The target is a DUF4326 domain-containing protein from Puniceibacterium confluentis.

Target sequence: MTAPSHIQLSRAKGWRKPPEARVVARNTIFGNPWAVGADGTYCWPRGTRAGWKSSHRIPADRLTAEQAVGAFAIWIHGYSVPLWFRPDNLTPTGRRQWRDDMQARRAAIWQALILGELRALDLCCWCATDATCHADVLLALAADTRADLSRWMDLVVGEFD

Starting minibinder, 63 residues: MRIKEVRRKGFKIVVLEMPFGFAVILFDKNGKQRDVVMYPGVPYLEEAIEKAVDEVEREYINQ

This is the structural model for those sequences.
Amino acid sequence: MTAPSHIQLSRAKGWRKPPEARVVARNTIFGNPWAVGADGTYCWPRGTRAGWKSSHRIPADRLTAEQAVGAFAIWIHGYSVPLWFRPDNLTPTGRRQWRDDMQARRAAIWQALILGELRALDLCCWCATDATCHADVLLALAADTRADLSRWMDLVVGEFD
Amino acid sequence: MRIKEVRRKGFKIVVLEMPFGFAVILFDKNGKQRDVVMYPGVPYLEEAIEKAVDEVEREYINQ
Repeated sequence: MTAPSHIQLSRAKGWRKPPEARVVARNTIFGNPWAVGADGTYCWPRGTRAGWKSSHRIPADRLTAEQAVGAFAIWIHGYSVPLWFRPDNLTPTGRRQWRDDMQARRAAIWQALILGELRALDLCCWCATDATCHADVLLALAADTRADLSRWMDLVVGEFD
Repeated sequence: MRIKEVRRKGFKIVVLEMPFGFAVILFDKNGKQRDVVMYPGVPYLEEAIEKAVDEVEREYINQ
């Protein structure tokens, strides 16, 4: 039995997802909120635009794959992400809604992890199999021991992000 | 994914293994997160810890 791995999604005719695999791309709850090449608007879940200002500026920096996956890893383990990974052009209401949405999404992912929903499954994303991808973070979490999962539960229930 | 905690100079240092290196999260004695530094391309846990300790000493001891 081989270890679960990251599989690349394809749009080629005839390609089908293996039945023993789970999609973790951006159209699912498991998607990385931080997109490679994104300006500030890609640092948010797309459904959380309440409070946006019409004149927001595109940030000068664009996310690398390492930054996007690093932000995901920091976030999913219950830590606060650095300020440059946070939207900076929201009203106070929008910031609160963004925080609440990110907390709820993280909780949903953790519920799936604790229930074993990703255990022993290949994970599919659009990233190339040799590219840094948040699927690799999810694979590691899904493979963790009960002791390590218990430790992360303590961290995730913290008040930050 | 591997998490390692160490304590130095009143700080808690959490080293989080990532697919491409390490993230280091710094907490003060009250448990408040003070900083996050990413070390892409660092291959060994002990090297990430050494870099983190050196940063704490440089930033908080020599000032």

Every structure and outcome described here was computed, and none was measured experimentally.

The first mutant combined I25V and M38Q and ranked far worse than the starting design, which remained the incumbent. Binder Ile25 had rested against target Tyr79, and binder Met38 against target Gly70, Ile74 and Phe85. The mutant could not be placed reliably on the target. Shortening one side chain and putting a polar amide on a greasy patch could each have contributed.

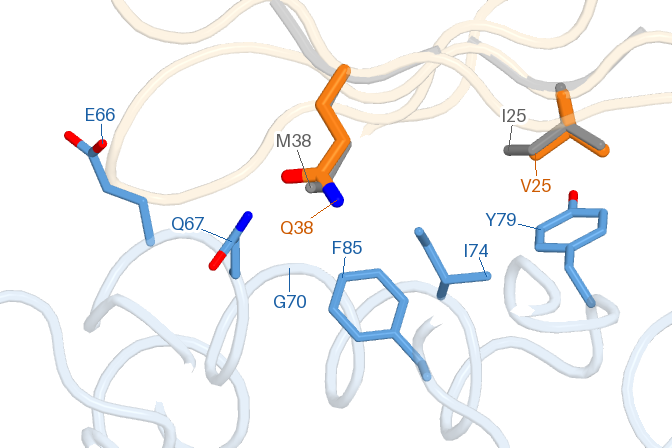
M38Q and I25V laid onto the earlier pose near target Ile74, Tyr79 and Phe85, with old side chains gray, new ones orange and target residues blue. Only one of the repeated predictions is pictured each time, with dashes for its possible hydrogen bonds; a bond that most other predictions lack is treated as absent in the text.

V14L, I25V and F27V together scored far below the incumbent. All three original binder side chains had met target Tyr79, and no dependable pose emerged once they were replaced. Since the replacements were all hydrophobic, the shape of the surface offered to that ring probably mattered too.

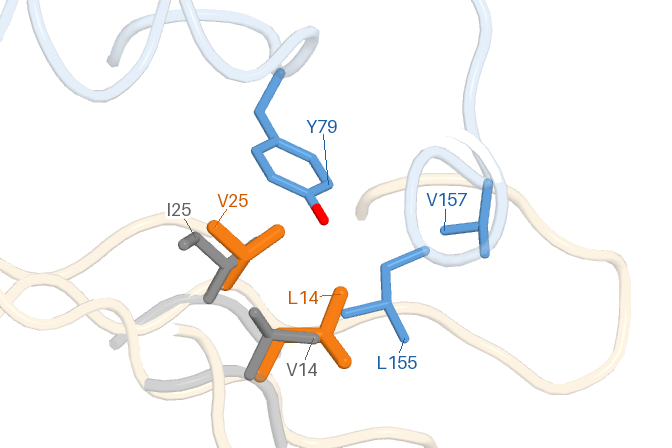
V14L and I25V beside target Tyr79, Leu155 and Val157.

With M18K, I25T and F27K, computed binding went down sharply. Binder Met18 had covered target Gly70 and Ala73, while the other two positions had touched target Tyr79. There was no trustworthy new pose to inspect, but burying two charges and a hydroxyl on these largely nonpolar surfaces would likely be costly.

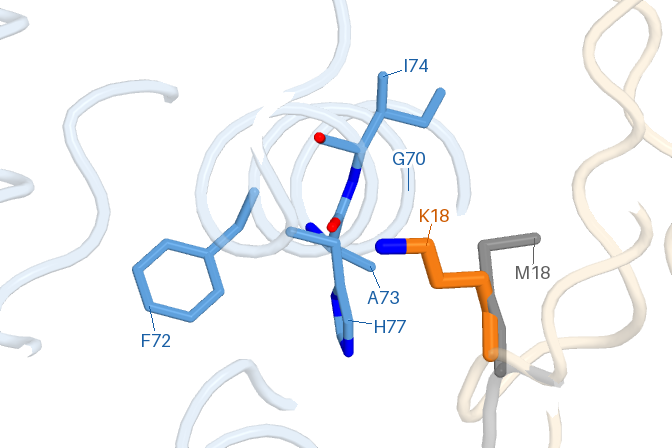
M18K overlaid on the earlier pose, with target Gly70, Ala73 and Ile74.

The pair L16N and F27Y was predicted to bind much more weakly. Binder Leu16 had lain across Ala73, Ile74 and His77 of a target helix, and binder Phe27 against target Tyr79. The mutant's placement was uncertain. Asparagine seems a poor substitute for leucine on that helix, although the added hydroxyl at 27 may share the blame.

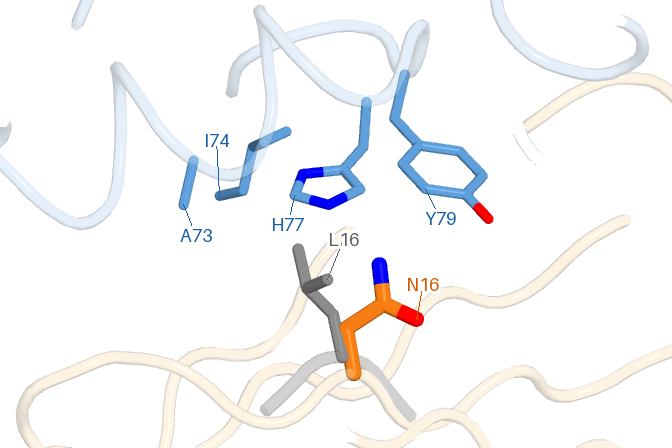
L16N superimposed on the earlier pose by target Ala73, Ile74 and His77.

A mutant with F27I, M38L and P40F ranked better and became the incumbent, carrying all three changes forward. Binder Pro40 had only grazed target Glu66, whereas Phe40 packed against both Glu66 and Gln67, plausibly using their side-chain carbons. Binder Ile27 kept target Tyr79, and binder Leu38 kept target Gly70 and Phe85, though not Ile74 in this model. The pose moved, and binder Met18 and Pro19 gave up some packing. The added reach of Phe40 is an appealing explanation, but it was not tested alone.

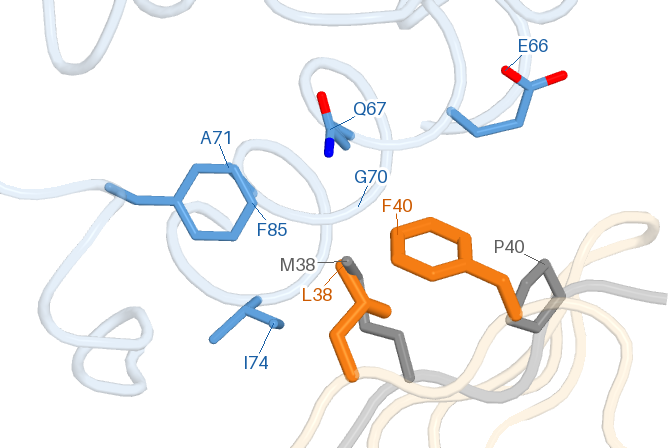
M38L and P40F with target Glu66, Gln67, Gly70 and Phe85.

V14M with L16K was expected to reduce affinity greatly. Binder Met14 still reached target Tyr79, but Lys16 merely brushed target His77, where leucine had covered Ala73, Ile74 and His77. The binder shifted, and its Phe20 left target Glu66 and Thr132. A charge in place of the leucine looks like the likelier cause.

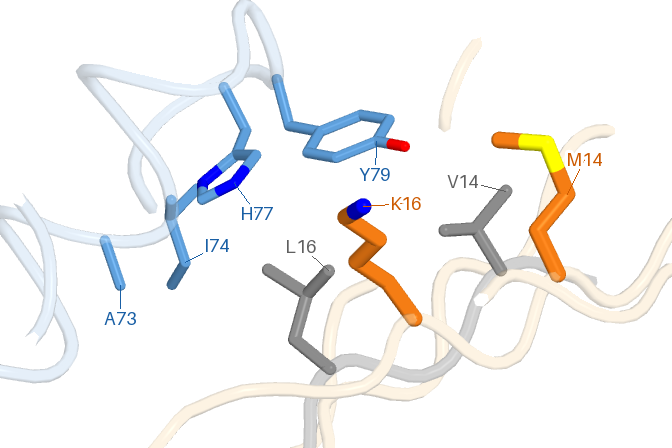
L16K and V14M near target Ala73, Ile74, His77 and Tyr79.

Next came L16V and A23D, which ranked far worse than the incumbent. Binder Leu16 and Ala23 had both touched target Ile74, and the mutant had no convincing docked position. Valine offers less reach than leucine, and aspartate would presumably push a carboxylate into a space that had suited a methyl group.

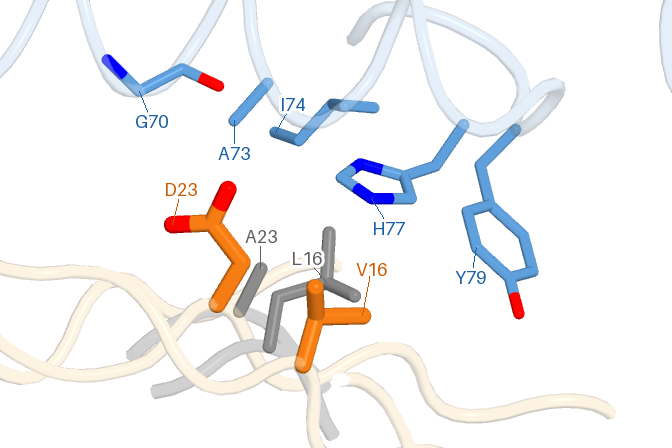
L16V and A23D beside target Gly70, Ala73, Ile74 and His77.

Computed binding fell steeply for I25L, I27F and D54R. Binder positions 25 and 27 touched target Tyr79 before and after, while position 54, on the binder's helix, had no stable contact either way. The contacts do not explain this loss.

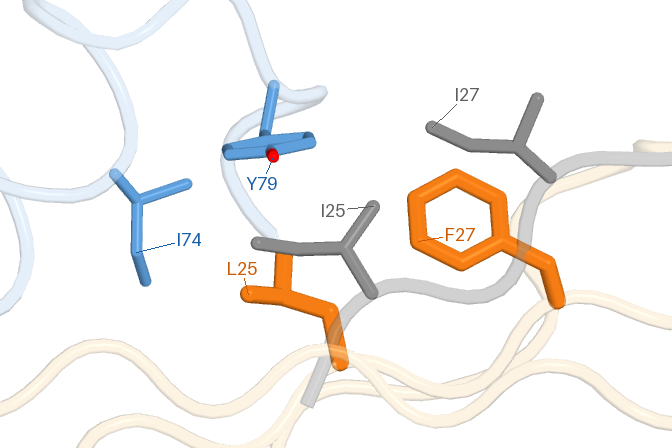
I25L and I27F with target Ile74 and Tyr79.

The I3K, M18L and I25L mutant scored far below the incumbent. Binder position 3 traded target His77 for Trp152, position 18 stayed marginal, and Leu25 kept target Tyr79. In the altered pose, binder Leu16, Phe20 and Phe40 lost target Ile74, Glu66 and Gln67, respectively. That suggests poorer seating along the target helix, without showing which change caused it.

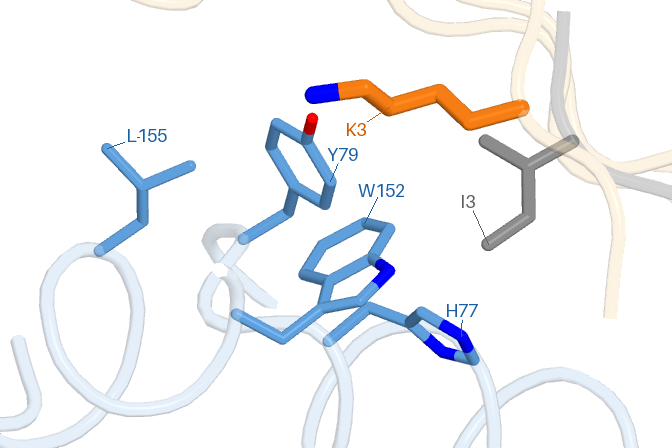
I3K near target His77, Tyr79 and Trp152.

For V14S plus Q33S, the prediction was much weaker binding. Binder Val14 had packed against target Tyr79, and binder Gln33 had hydrogen-bonded to the backbone of target Ser80. No reliable complex was obtained. Serine would supply less nonpolar surface at 14 and may be too short to make the bond from 33.

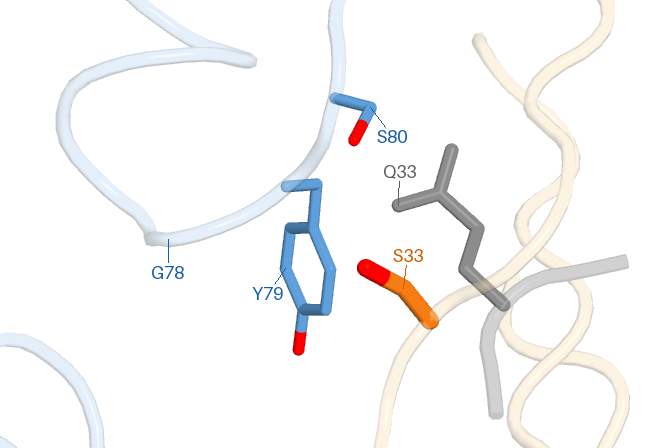
Q33S laid onto the earlier pose beside target Gly78, Tyr79 and Ser80.

I3V and L45I scored above the incumbent, and both were kept from then on. Binder Ile3 had packed against target His77, which the smaller valine only skimmed. Position 45, on the binder's helix, made no lasting target contact with either side chain. The contacts offer no reason for the gain, though an effect on the binder's own packing is possible.

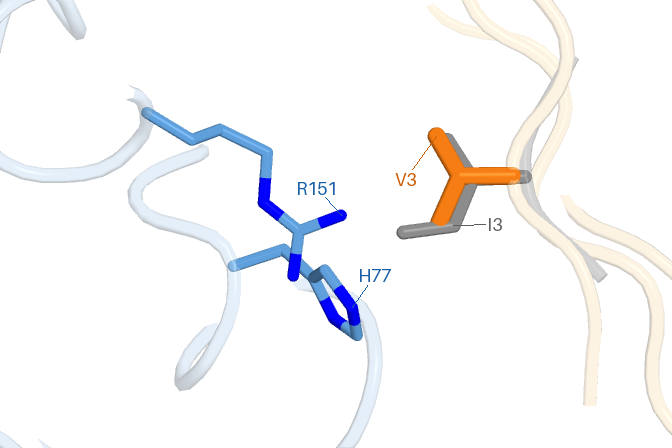
I3V with target His77 and Arg151.

Combining F11W, K12R and P19S sent computed binding far down. Binder positions 11 and 12 stayed off the target, while Ser19 made a hydrogen bond to target Thr132 that proline had lacked. However, the binder moved, its Phe20 losing target Val69 and Thr132 and its Leu16 exchanging target Ile74 for Ala73. The new bond, even with extra packing by binder Met18, apparently did not compensate.

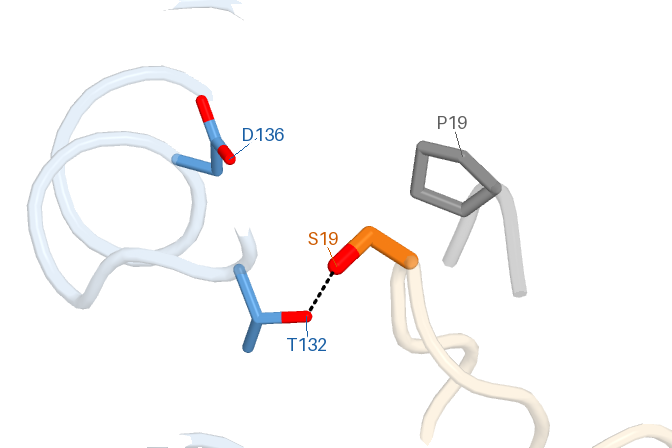
P19S next to target Thr132 and Asp136.

M18L, L38V and F40M ranked worse than the incumbent. Binder Leu38 had sat on target Gly70, Ile74 and Phe85, but Val38 instead met target Trp52, forming a backbone hydrogen bond. Binder Met40 kept target Glu66 and swapped Gln67 for Arg49 and Gly51, while position 18 remained peripheral. The displaced binder also gained a salt bridge from its Asp35 to target Lys53. These additions seem to have been worth less than target Ile74, which binder positions 16, 23 and 38 all released.

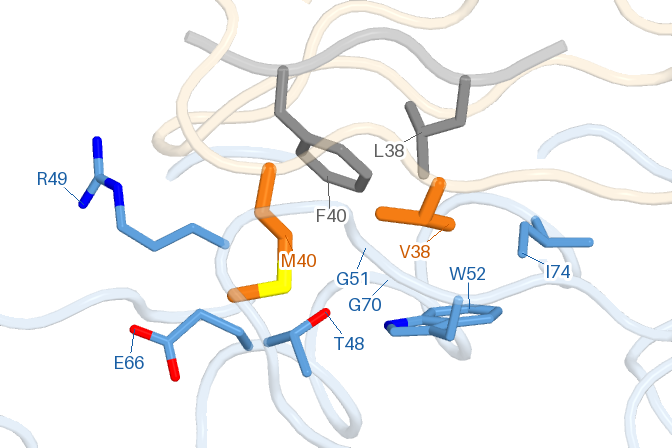
F40M and L38V among target Arg49, Trp52, Glu66 and Ile74.

A mutant carrying K4H and D35L was predicted to bind far more weakly. Neither binder position held a consistent target contact before or after. Elsewhere, binder Phe20 lost target Val69 and Thr132, while binder Leu16 and Met18 picked up target Ala73. Any effect was probably indirect, and its origin is unclear.

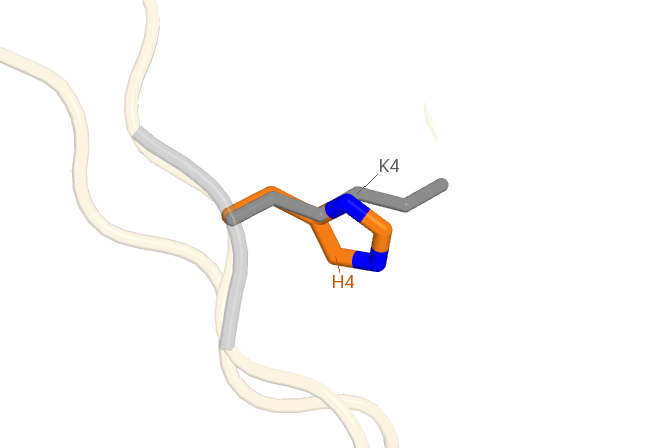
K4H on the binder, with no target residue near enough to draw.

I25V together with I27A was expected to reduce affinity substantially. Binder Val25 still touched target Tyr79, but Ala27 no longer reached the ring as isoleucine had. Trimming both side chains probably left the tyrosine too thinly covered.

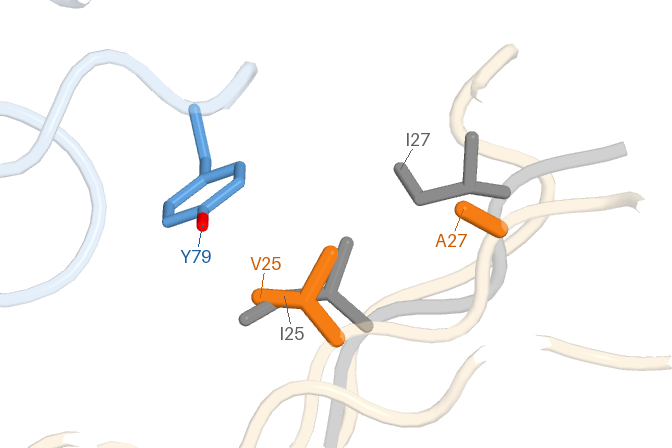
I25V and I27A at target Tyr79, with the old binder laid onto the new pose.

With L16M and V36F, the design scored far below the incumbent. Binder Leu16 had contacted target Ile74 and His77, and binder Val36 had fitted against target Ile74 and Pro82. The mutant lacked a credible pose. A phenyl ring may be too bulky for the valine's place, although the more flexible methionine could also have hurt.

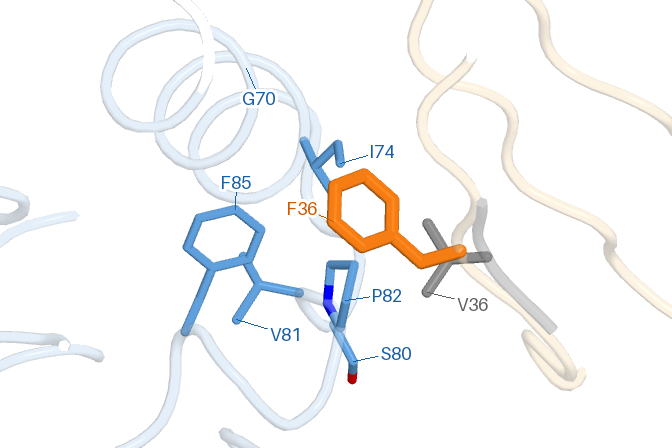
V36F overlaid on the earlier pose near target Ile74, Pro82 and Phe85.

Computed binding dropped heavily with L16N and F40I. Binder Leu16 had covered target Ile74 and His77, and binder Phe40 target Glu66 and Gln67, so both ends of the contacted helix were affected. As with the earlier mutant containing L16N, no pose could be trusted, which makes it hard to judge isoleucine at 40 separately.

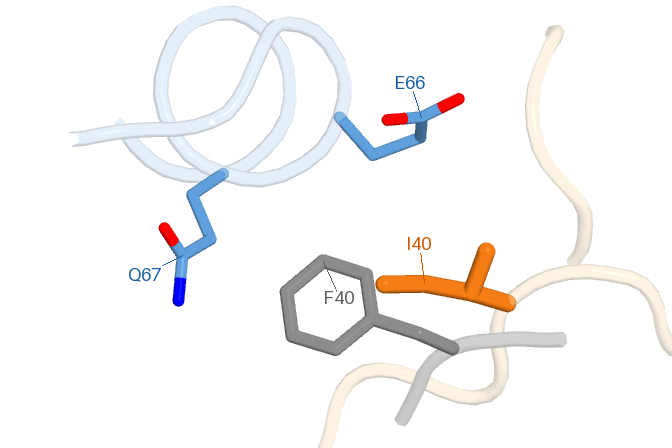
F40I beside target Glu66 and Gln67.

K12R, V36A and P43K gave a mutant that ranked worse. Binder Ala36 retained valine's partners, target Ile74 and Pro82, and positions 12 and 43 remained outside the interface. Binder Ile27 lost target Tyr79, and target Gly70 passed from binder Phe20 to Met18. Alanine may have filled its site less snugly, but its effect was not isolated.

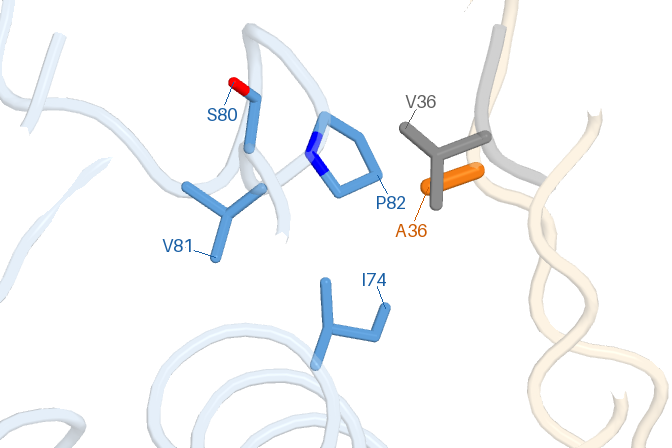
V36A with target Ile74, Val81 and Pro82.

Restoring two starting residues through V3I and I27F was predicted to make binding much weaker. Binder Ile3 packed against target His77 and Trp152, where valine had hardly touched His77, and binder Phe27 kept target Tyr79. Yet the pose changed, pulling binder Phe20 off target Glu66 and Gly70 and binder Ala23 off target Ile74. The larger side chains may have gained local contact at the expense of the overall fit.

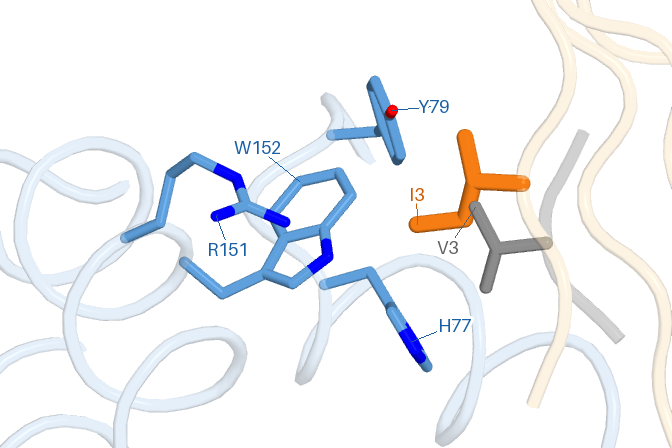
V3I near target His77, Arg151 and Trp152.

The best design overall carried I3V, F27I, M38L, P40F and L45I. It ranked far better than the start, and its interface was predicted with confidence.

Final sequence: MRVKEVRRKGFKIVVLEMPFGFAVILIDKNGKQRDVVLYFGVPYIEEAIEKAVDEVEREYINQ

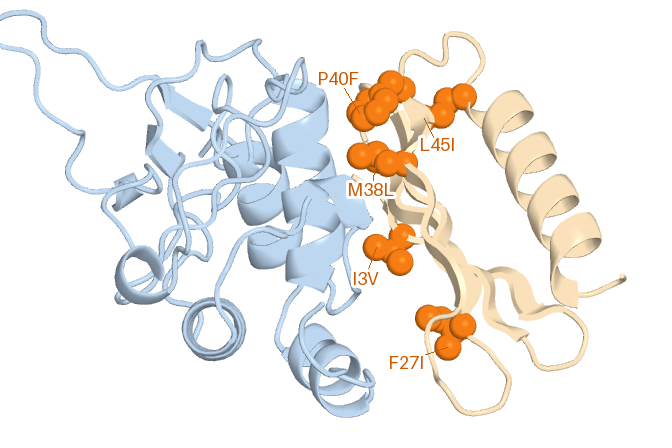
The whole final complex, with the target pale blue, the binder pale orange and side chains that differ from the start as orange spheres.

For this target, the predictions favor a mostly hydrophobic sheet face laid along the helix from Glu66 to His77. Target Ile74 is central, met by binder Leu16, a small Ala23, a medium-sized Val36 and Leu38, which also reaches target Phe85. At the helix's Glu66 end, the favored design has two aromatic rings, binder Phe20 and Phe40. Target Tyr79 is best served by the branched aliphatic side chains of binder Val14, Ile25 and Ile27, with binder Gln33 hydrogen-bonding to the neighboring target Ser80 backbone.

The predictions disfavor polar or charged residues on that face, especially at binder position 16, as well as shrinking the side chains around target Tyr79 or introducing phenylalanine at binder 27 or 36. New hydrogen bonds and salt bridges did not pay off when packing on target Ile74 was lost. Because every mutant combined changes, these preferences for individual positions remain inferences.